User: The target is a DUF6431 domain-containing protein from Eubacteriales, or one domain of it: MILMKKYHIVCKDGLYHAVSDENVCCPCCGGSLRVRDSKKRGIIMADGKIQVFLLRRLKCGTCGALHLELPDIFIPYKRYSRDVIERASAGRFPDCPAENSTIYRWSRQKDP

The starting design is a 74-residue minibinder: PFFLNFNPKSPADFNIMSDMLAEELFRAQKAGKLSPEEQRQFMEGWEEIDIMQDEWEAAQAAAGKGKKKKKKKQ

Predicted starting complex, target first:
Amino acid sequence: MILMKKYHIVCKDGLYHAVSDENVCCPCCGGSLRVRDSKKRGIIMADGKIQVFLLRRLKCGTCGALHLELPDIFIPYKRYSRDVIERASAGRFPDCPAENSTIYRWSRQKDP
Amino acid sequence: PFFLNFNPKSPADFNIMSDMLAEELFRAQKAGKLSPEEQRQFMEGWEEIDIMQDEWEAAQAAAGKGKKKKKKKQ
């Protein structure tokens, strides 16, 4: 998995793309990465709407590892955007789209 | 249940499923705000497609490696 920090968002026909503003190497071996394919991923935003991103999978030409490119809008394995999780966990989101039990679980996870 | 009789032949077949799910989502969101249950169903749909694709790709690799492993075990 490759977490993107510097990128810009482009929306094409309702589908979101994170276009990298930086070069990255394979986190496993430092080798060059090439786009192998893409997959769609939904994410629940602060307004309760789901945005659909087209995310790239990058394969290392040296070690063969396959990495999902993930904008930092996403937290790995979370259905809600980083902004939602952080605001709700801090108690700064009275109209949060997530249920209270979910917000409580996020609050327990934010240190590890 | 979009996936009941899905029999993929290539990675592209999973994109068809994902496109159908995205189209349904876009229509539902034009109608208004999704309920928490609707949100869960859509998110589970993409997660299910990802799981199915990962399992399918692993099975394809194992089928090829299984033939090679039979020769090596002899």

Where do they meet?

Advisor: All structures and binding outcomes here are model predictions, not measurements. Two binder helices lie against target strands that offer hydrophobic Ile44, Ile50 and Val52 around Gly42. The target's Lys39, Lys40, Arg41, Arg57 and Arg79 add positive charge, and its Glu99 adds negative charge.

User: What does L25K do in the binder's first helix?

Advisor: It is predicted to be strongly deleterious. Leu25 rests on the target's Ile50, whereas with lysine the binder has no reliable placement. A charge probably suits this hydrophobic spot poorly.

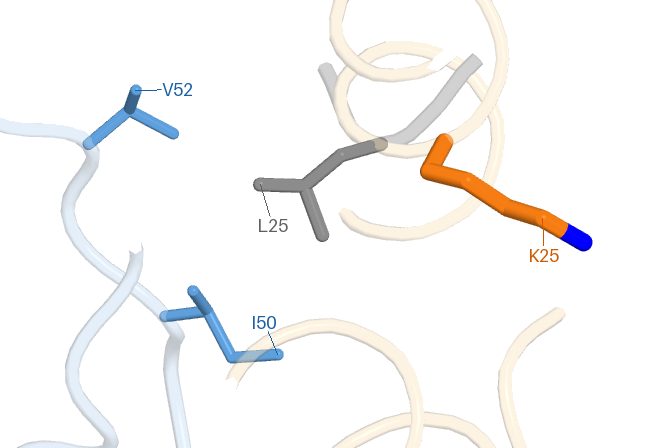
L25K (old side chain gray, new orange) overlaid on the earlier pose, with the target's Ile50 and Val52 in blue. These views use one predicted model apiece and draw its polar contacts as dashes; the discussion ignores those that don't recur across predictions.

User: And L25I?

Advisor: This also sharply diminishes predicted binding, and the docking becomes uncertain. Isoleucine is hydrophobic but branches nearer the backbone, so leucine's shape seems to matter against the target's Ile50.

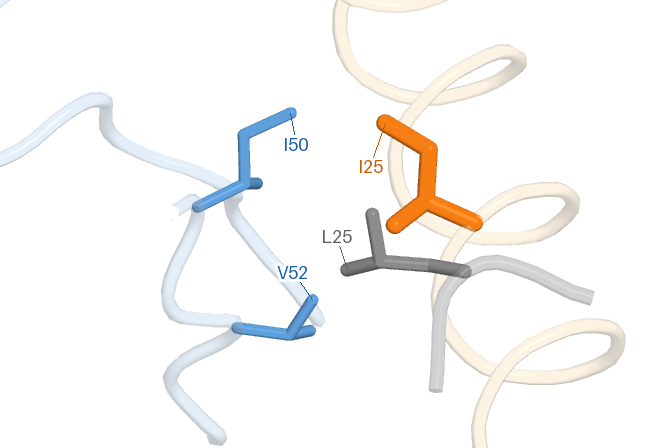
L25I beside the target's Ile50 and Val52.

User: What about S18R, Q39E and E57M together?

Advisor: The design is predicted to be strongly deleterious. Originally, the binder's Ser18 touches target Lys40, Gln39 meets target Ile44 and hydrogen-bonds to the Gly48 backbone, and Glu57 pairs with target Arg57. No dependable arrangement replaces these contacts, and no single substitution can be blamed.

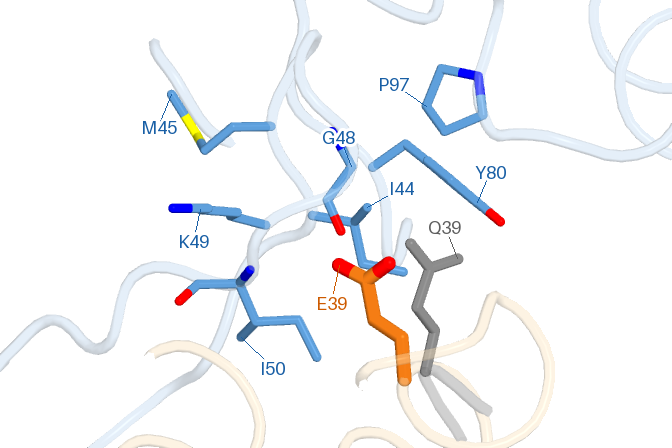
Q39E overlaid on the earlier pose, near target residues including Ile44, Gly48 and Ile50.

User: How do F26E, P36R and E57K fare?

Advisor: Predicted binding falls steeply, leaving the complex ill-defined. The binder's Pro36 has no lasting contact to lose. Charging Phe26, which covers target Gly14 and Val52, could be costly, as could placing lysine opposite target Arg57.

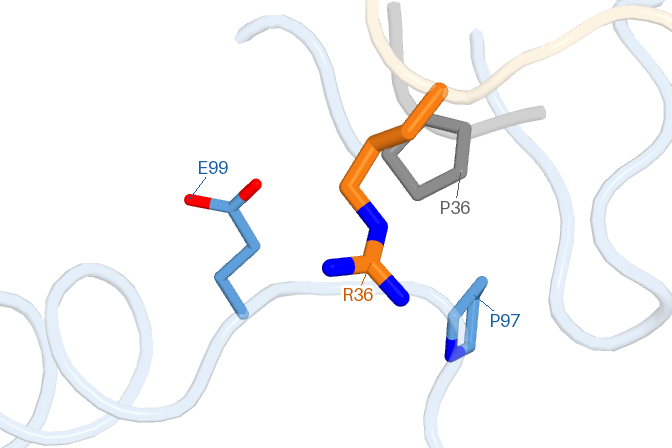
P36R overlaid on the earlier pose, near the target's Pro97 and Glu99.

User: And L4F, Q29D and A59Q?

Advisor: They are predicted to greatly diminish binding, with no clear docking. Of these binder residues, only Gln29 consistently engages the target, lying against Lys49 and Ile50 and hydrogen-bonding to the latter's backbone. Shorter, charged aspartate may fail there, though its effect is not isolated.

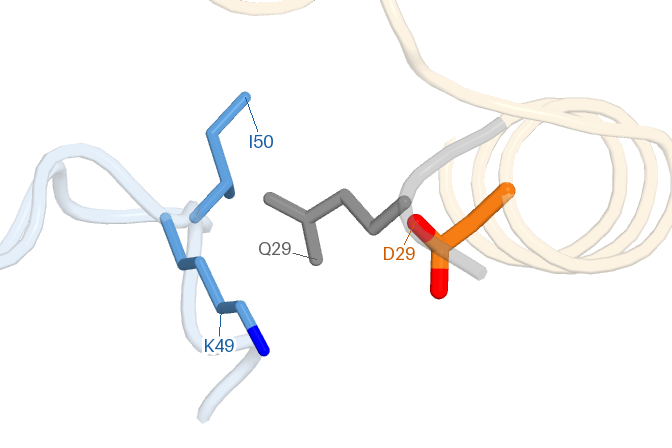
Q29D beside the target's Lys49 and Ile50.

User: What does Q39L do alone?

Advisor: This second-helix substitution is predicted to be highly deleterious, and the binder's position becomes doubtful. Leucine could cover the target's Ile44, but its side chain cannot hydrogen-bond to the Gly48 backbone, which suggests that glutamine's amide matters.

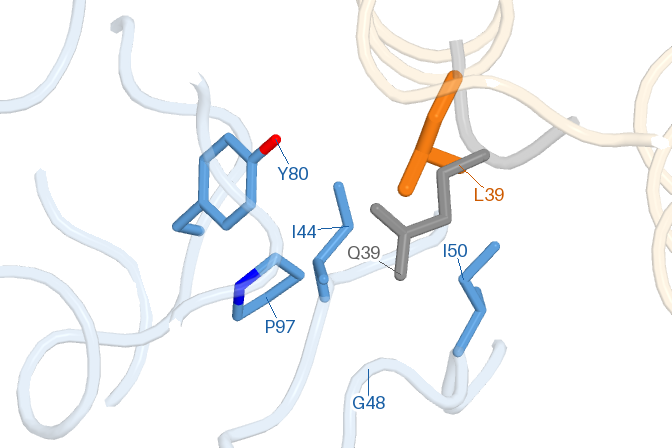
Q39L near target residues including Ile44, Gly48 and Ile50.

User: And S18R alone?

Advisor: It is predicted to boost binding, giving the best design so far. Serine touches only target Lys40, while arginine lies along Lys39 too, perhaps offsetting the like charges. The binder's Trp46 also gains contact with target Arg41 and a hydrogen bond to the Lys40 backbone, although its Asp50 loses a salt bridge to Arg41.

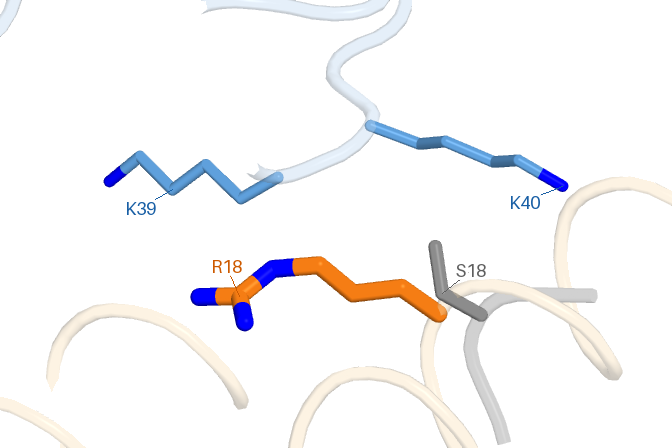
S18R beside the target's Lys39 and Lys40.

User: With Arg18 kept, what does W46F do?

Advisor: Here it is predicted to be strongly deleterious, with no trustworthy docking. The binder's Trp46 covers target Arg41, Gly42 and Val52. Phenylalanine is smaller and lacks the ring NH that can bond to the Lys40 backbone, which may matter in this sequence.

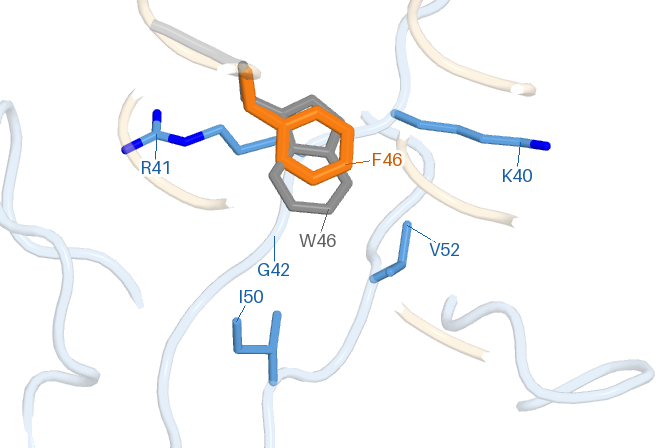
W46F overlaid on the earlier pose, near target residues including Lys40, Gly42 and Val52.

User: What about I16R?

Advisor: The prediction is neutral, so it is not kept. Neither side chain holds a contact with the target from this first-helix position.

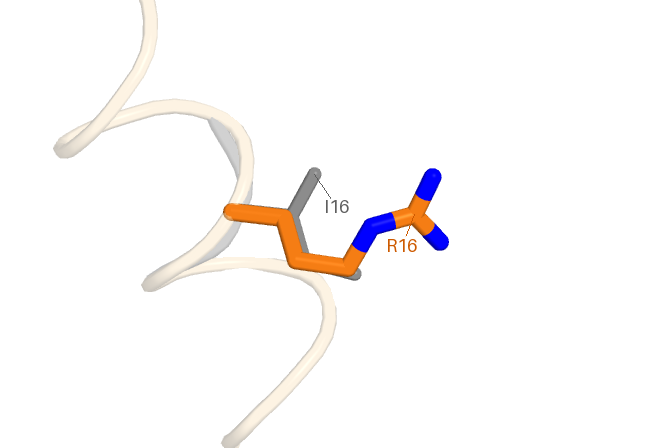
I16R, with no target residue close enough to draw.

User: And D19L, L25F and E57R?

Advisor: A large loss of binding is predicted, and the docking is unresolved. The design removes the acids that pair with target Lys40 and Arg57 and puts a bulkier ring by target Ile50. Any of these could contribute.

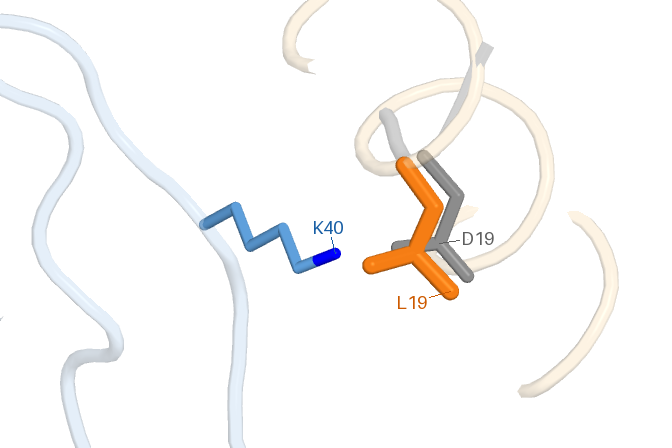
D19L overlaid on the earlier pose, beside the target's Lys40.

User: How about F26M, Q39M and W46F?

Advisor: The combination is predicted to be severely deleterious, yielding no credible complex. It removes the ring over target Gly14, the amide bonded to target Gly48 and the tryptophan bonded to target Lys40. Their separate costs are unclear.

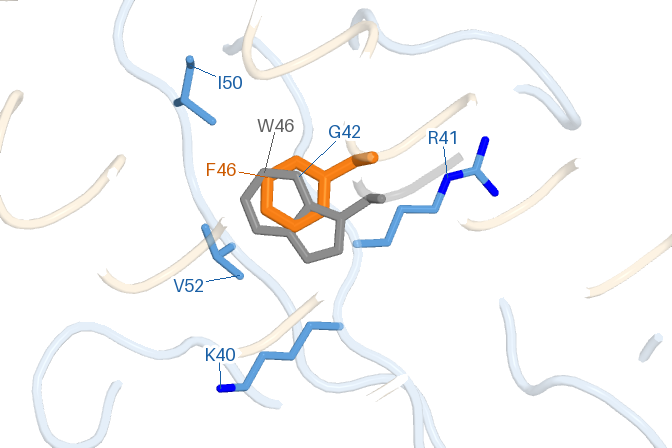
W46F near target residues including Lys40, Gly42 and Val52.

User: What about P36R, E44D and W46F?

Advisor: Together they are predicted to be beneficial, and this becomes the best design so far. The binder's Pro36 only grazes target Glu99, whereas Arg36 lies against it in a salt bridge. Asp44 keeps glutamate's pairing with target Arg79. Phe46 gives up the backbone hydrogen bond but sits on target Lys40, Gly42 and Val52, and the binder's Asp50 regains target Arg41.

Since W46F alone is predicted to be harmful, its effect apparently depends on the accompanying substitutions, though neither can be credited alone.

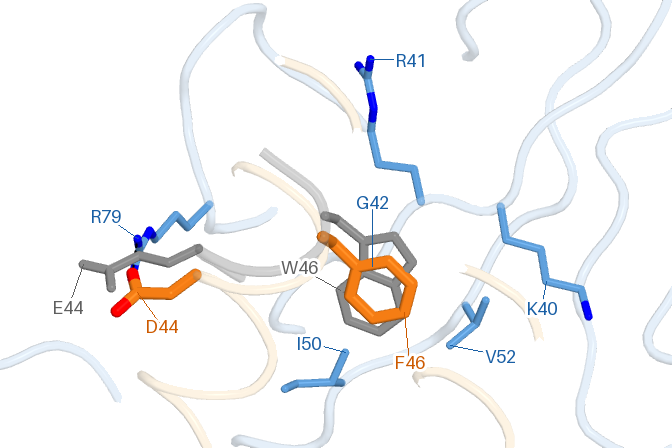
W46F and E44D near target residues including Lys40, Gly42, Val52 and Arg79.

User: On that design, what do L25T, F42Y and F46Y do?

Advisor: They are predicted to diminish binding greatly. The binder's Thr25 still meets target Ile50, and Tyr42 brushes it just as phenylalanine does. Tyr46 keeps target Gly42 but trades Lys40 and Val52 for Arg41, and the binder's Arg36 loses its salt bridge to Glu99. The added hydroxyls may suit this hydrophobic patch poorly.

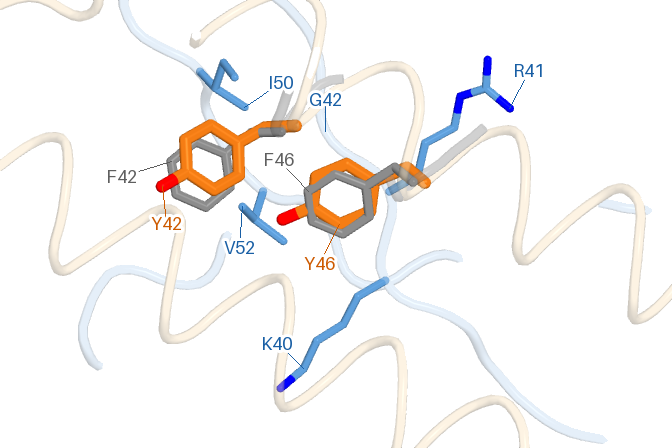
F46Y and F42Y near target residues including Arg41, Gly42, Ile50 and Val52.

User: And M43G?

Advisor: Predicted binding drops sharply, and the binder finds no definite placement. Met43 spans the target's Gly42, Ile44, Ile50 and Arg79. Glycine probably leaves a cavity and may weaken the second helix.

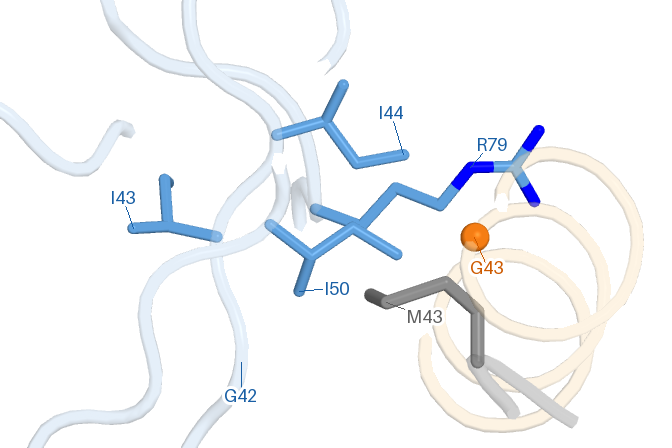
M43G near target residues including Gly42, Ile44, Ile50 and Arg79.

User: What about L25F, M43E and E57Y?

Advisor: This design is predicted to be strongly deleterious, with uncertain docking. It replaces the leucine on target Ile50, puts a charge where methionine meets the target's isoleucines, and removes the acid facing target Arg57. Each is a plausible cause.

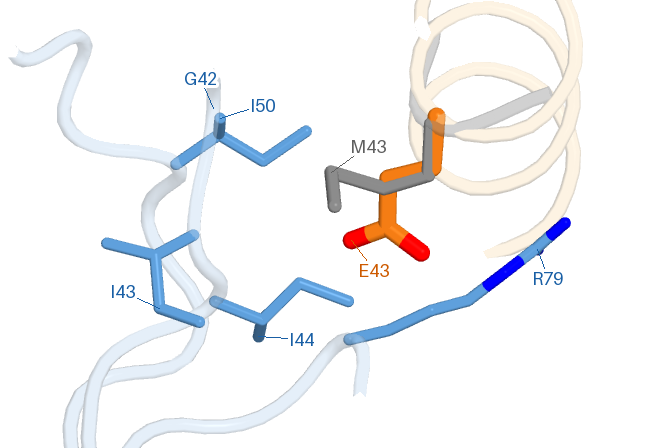
M43E overlaid on the earlier pose, near target residues including Ile44, Ile50 and Arg79.

User: And K30A?

Advisor: It is predicted to be neutral and is not carried forward. Neither lysine nor alanine consistently reaches the target. The binder's Leu34 gains contact with target Ile50, without evident benefit.

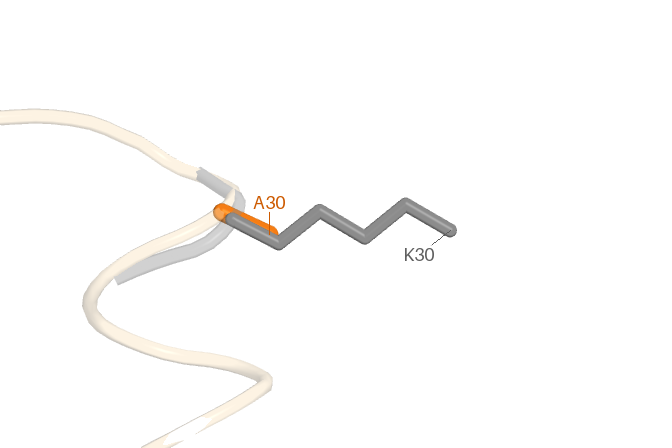
K30A, with no target residue close enough to draw.

User: How do R18E, Q39H and D44E fare?

Advisor: They are predicted to diminish binding severely, leaving no convincing complex. The design replaces the arginine along target Lys39 and Lys40, the glutamine bonded to target Gly48, and the aspartate paired with target Arg79. Glutamate at binder position 44 pairs with Arg79 in an earlier design, so the other substitutions are likelier causes.

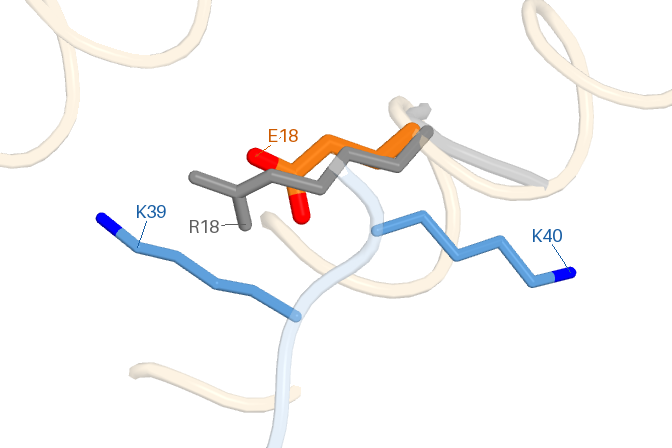
R18E overlaid on the earlier pose, beside the target's Lys39 and Lys40.

User: Which design is best overall?

Advisor: The one carrying S18R, P36R, E44D and W46F, which is predicted to bind far better than the start, with a confidently modelled interface: PFFLNFNPKSPADFNIMRDMLAEELFRAQKAGKLSREEQRQFMDGFEEIDIMQDEWEAAQAAAGKGKKKKKKKQ

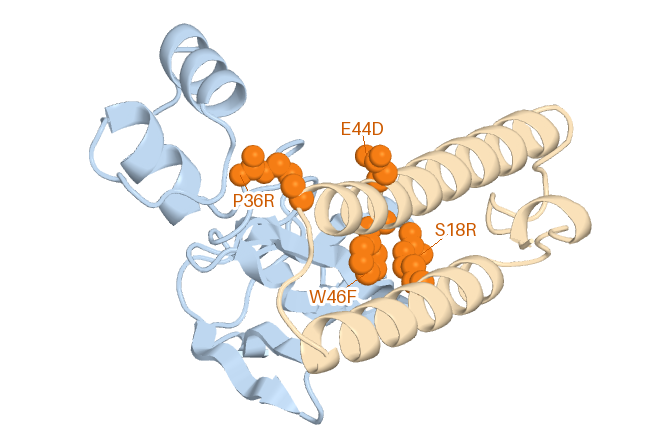
The final complex, with the target pale blue, the binder pale orange and side chains that differ from the start as orange spheres.

User: What does this target want from a binder?

Advisor: The predictions favor a closely fitted hydrophobic center, with the binder's Leu25, Phe26, Met43 and an aromatic residue at 46 covering target Ile44, Ile50, Val52 and Gly42. Phenylalanine is favored at 46 only in the design that also has Arg36 and Asp44. Beside this center, the binder's Gln29 and Gln39 hydrogen-bond to the target's backbone.

At the rim, the favored design pairs binder Asp19 with target Lys40, Asp44 and Glu47 with Arg79, Asp50 with Lys39 and Arg41, and Glu57 with Arg57, though none of these acids is tested alone. Its Arg36 meets target Glu99, and its Arg18 is predicted to help despite the neighboring target lysines.

The clearest things to avoid, according to the predictions, are charging or reshaping the binder's Leu25, stripping away Met43's side chain, and replacing Gln39's amide with a nonpolar group.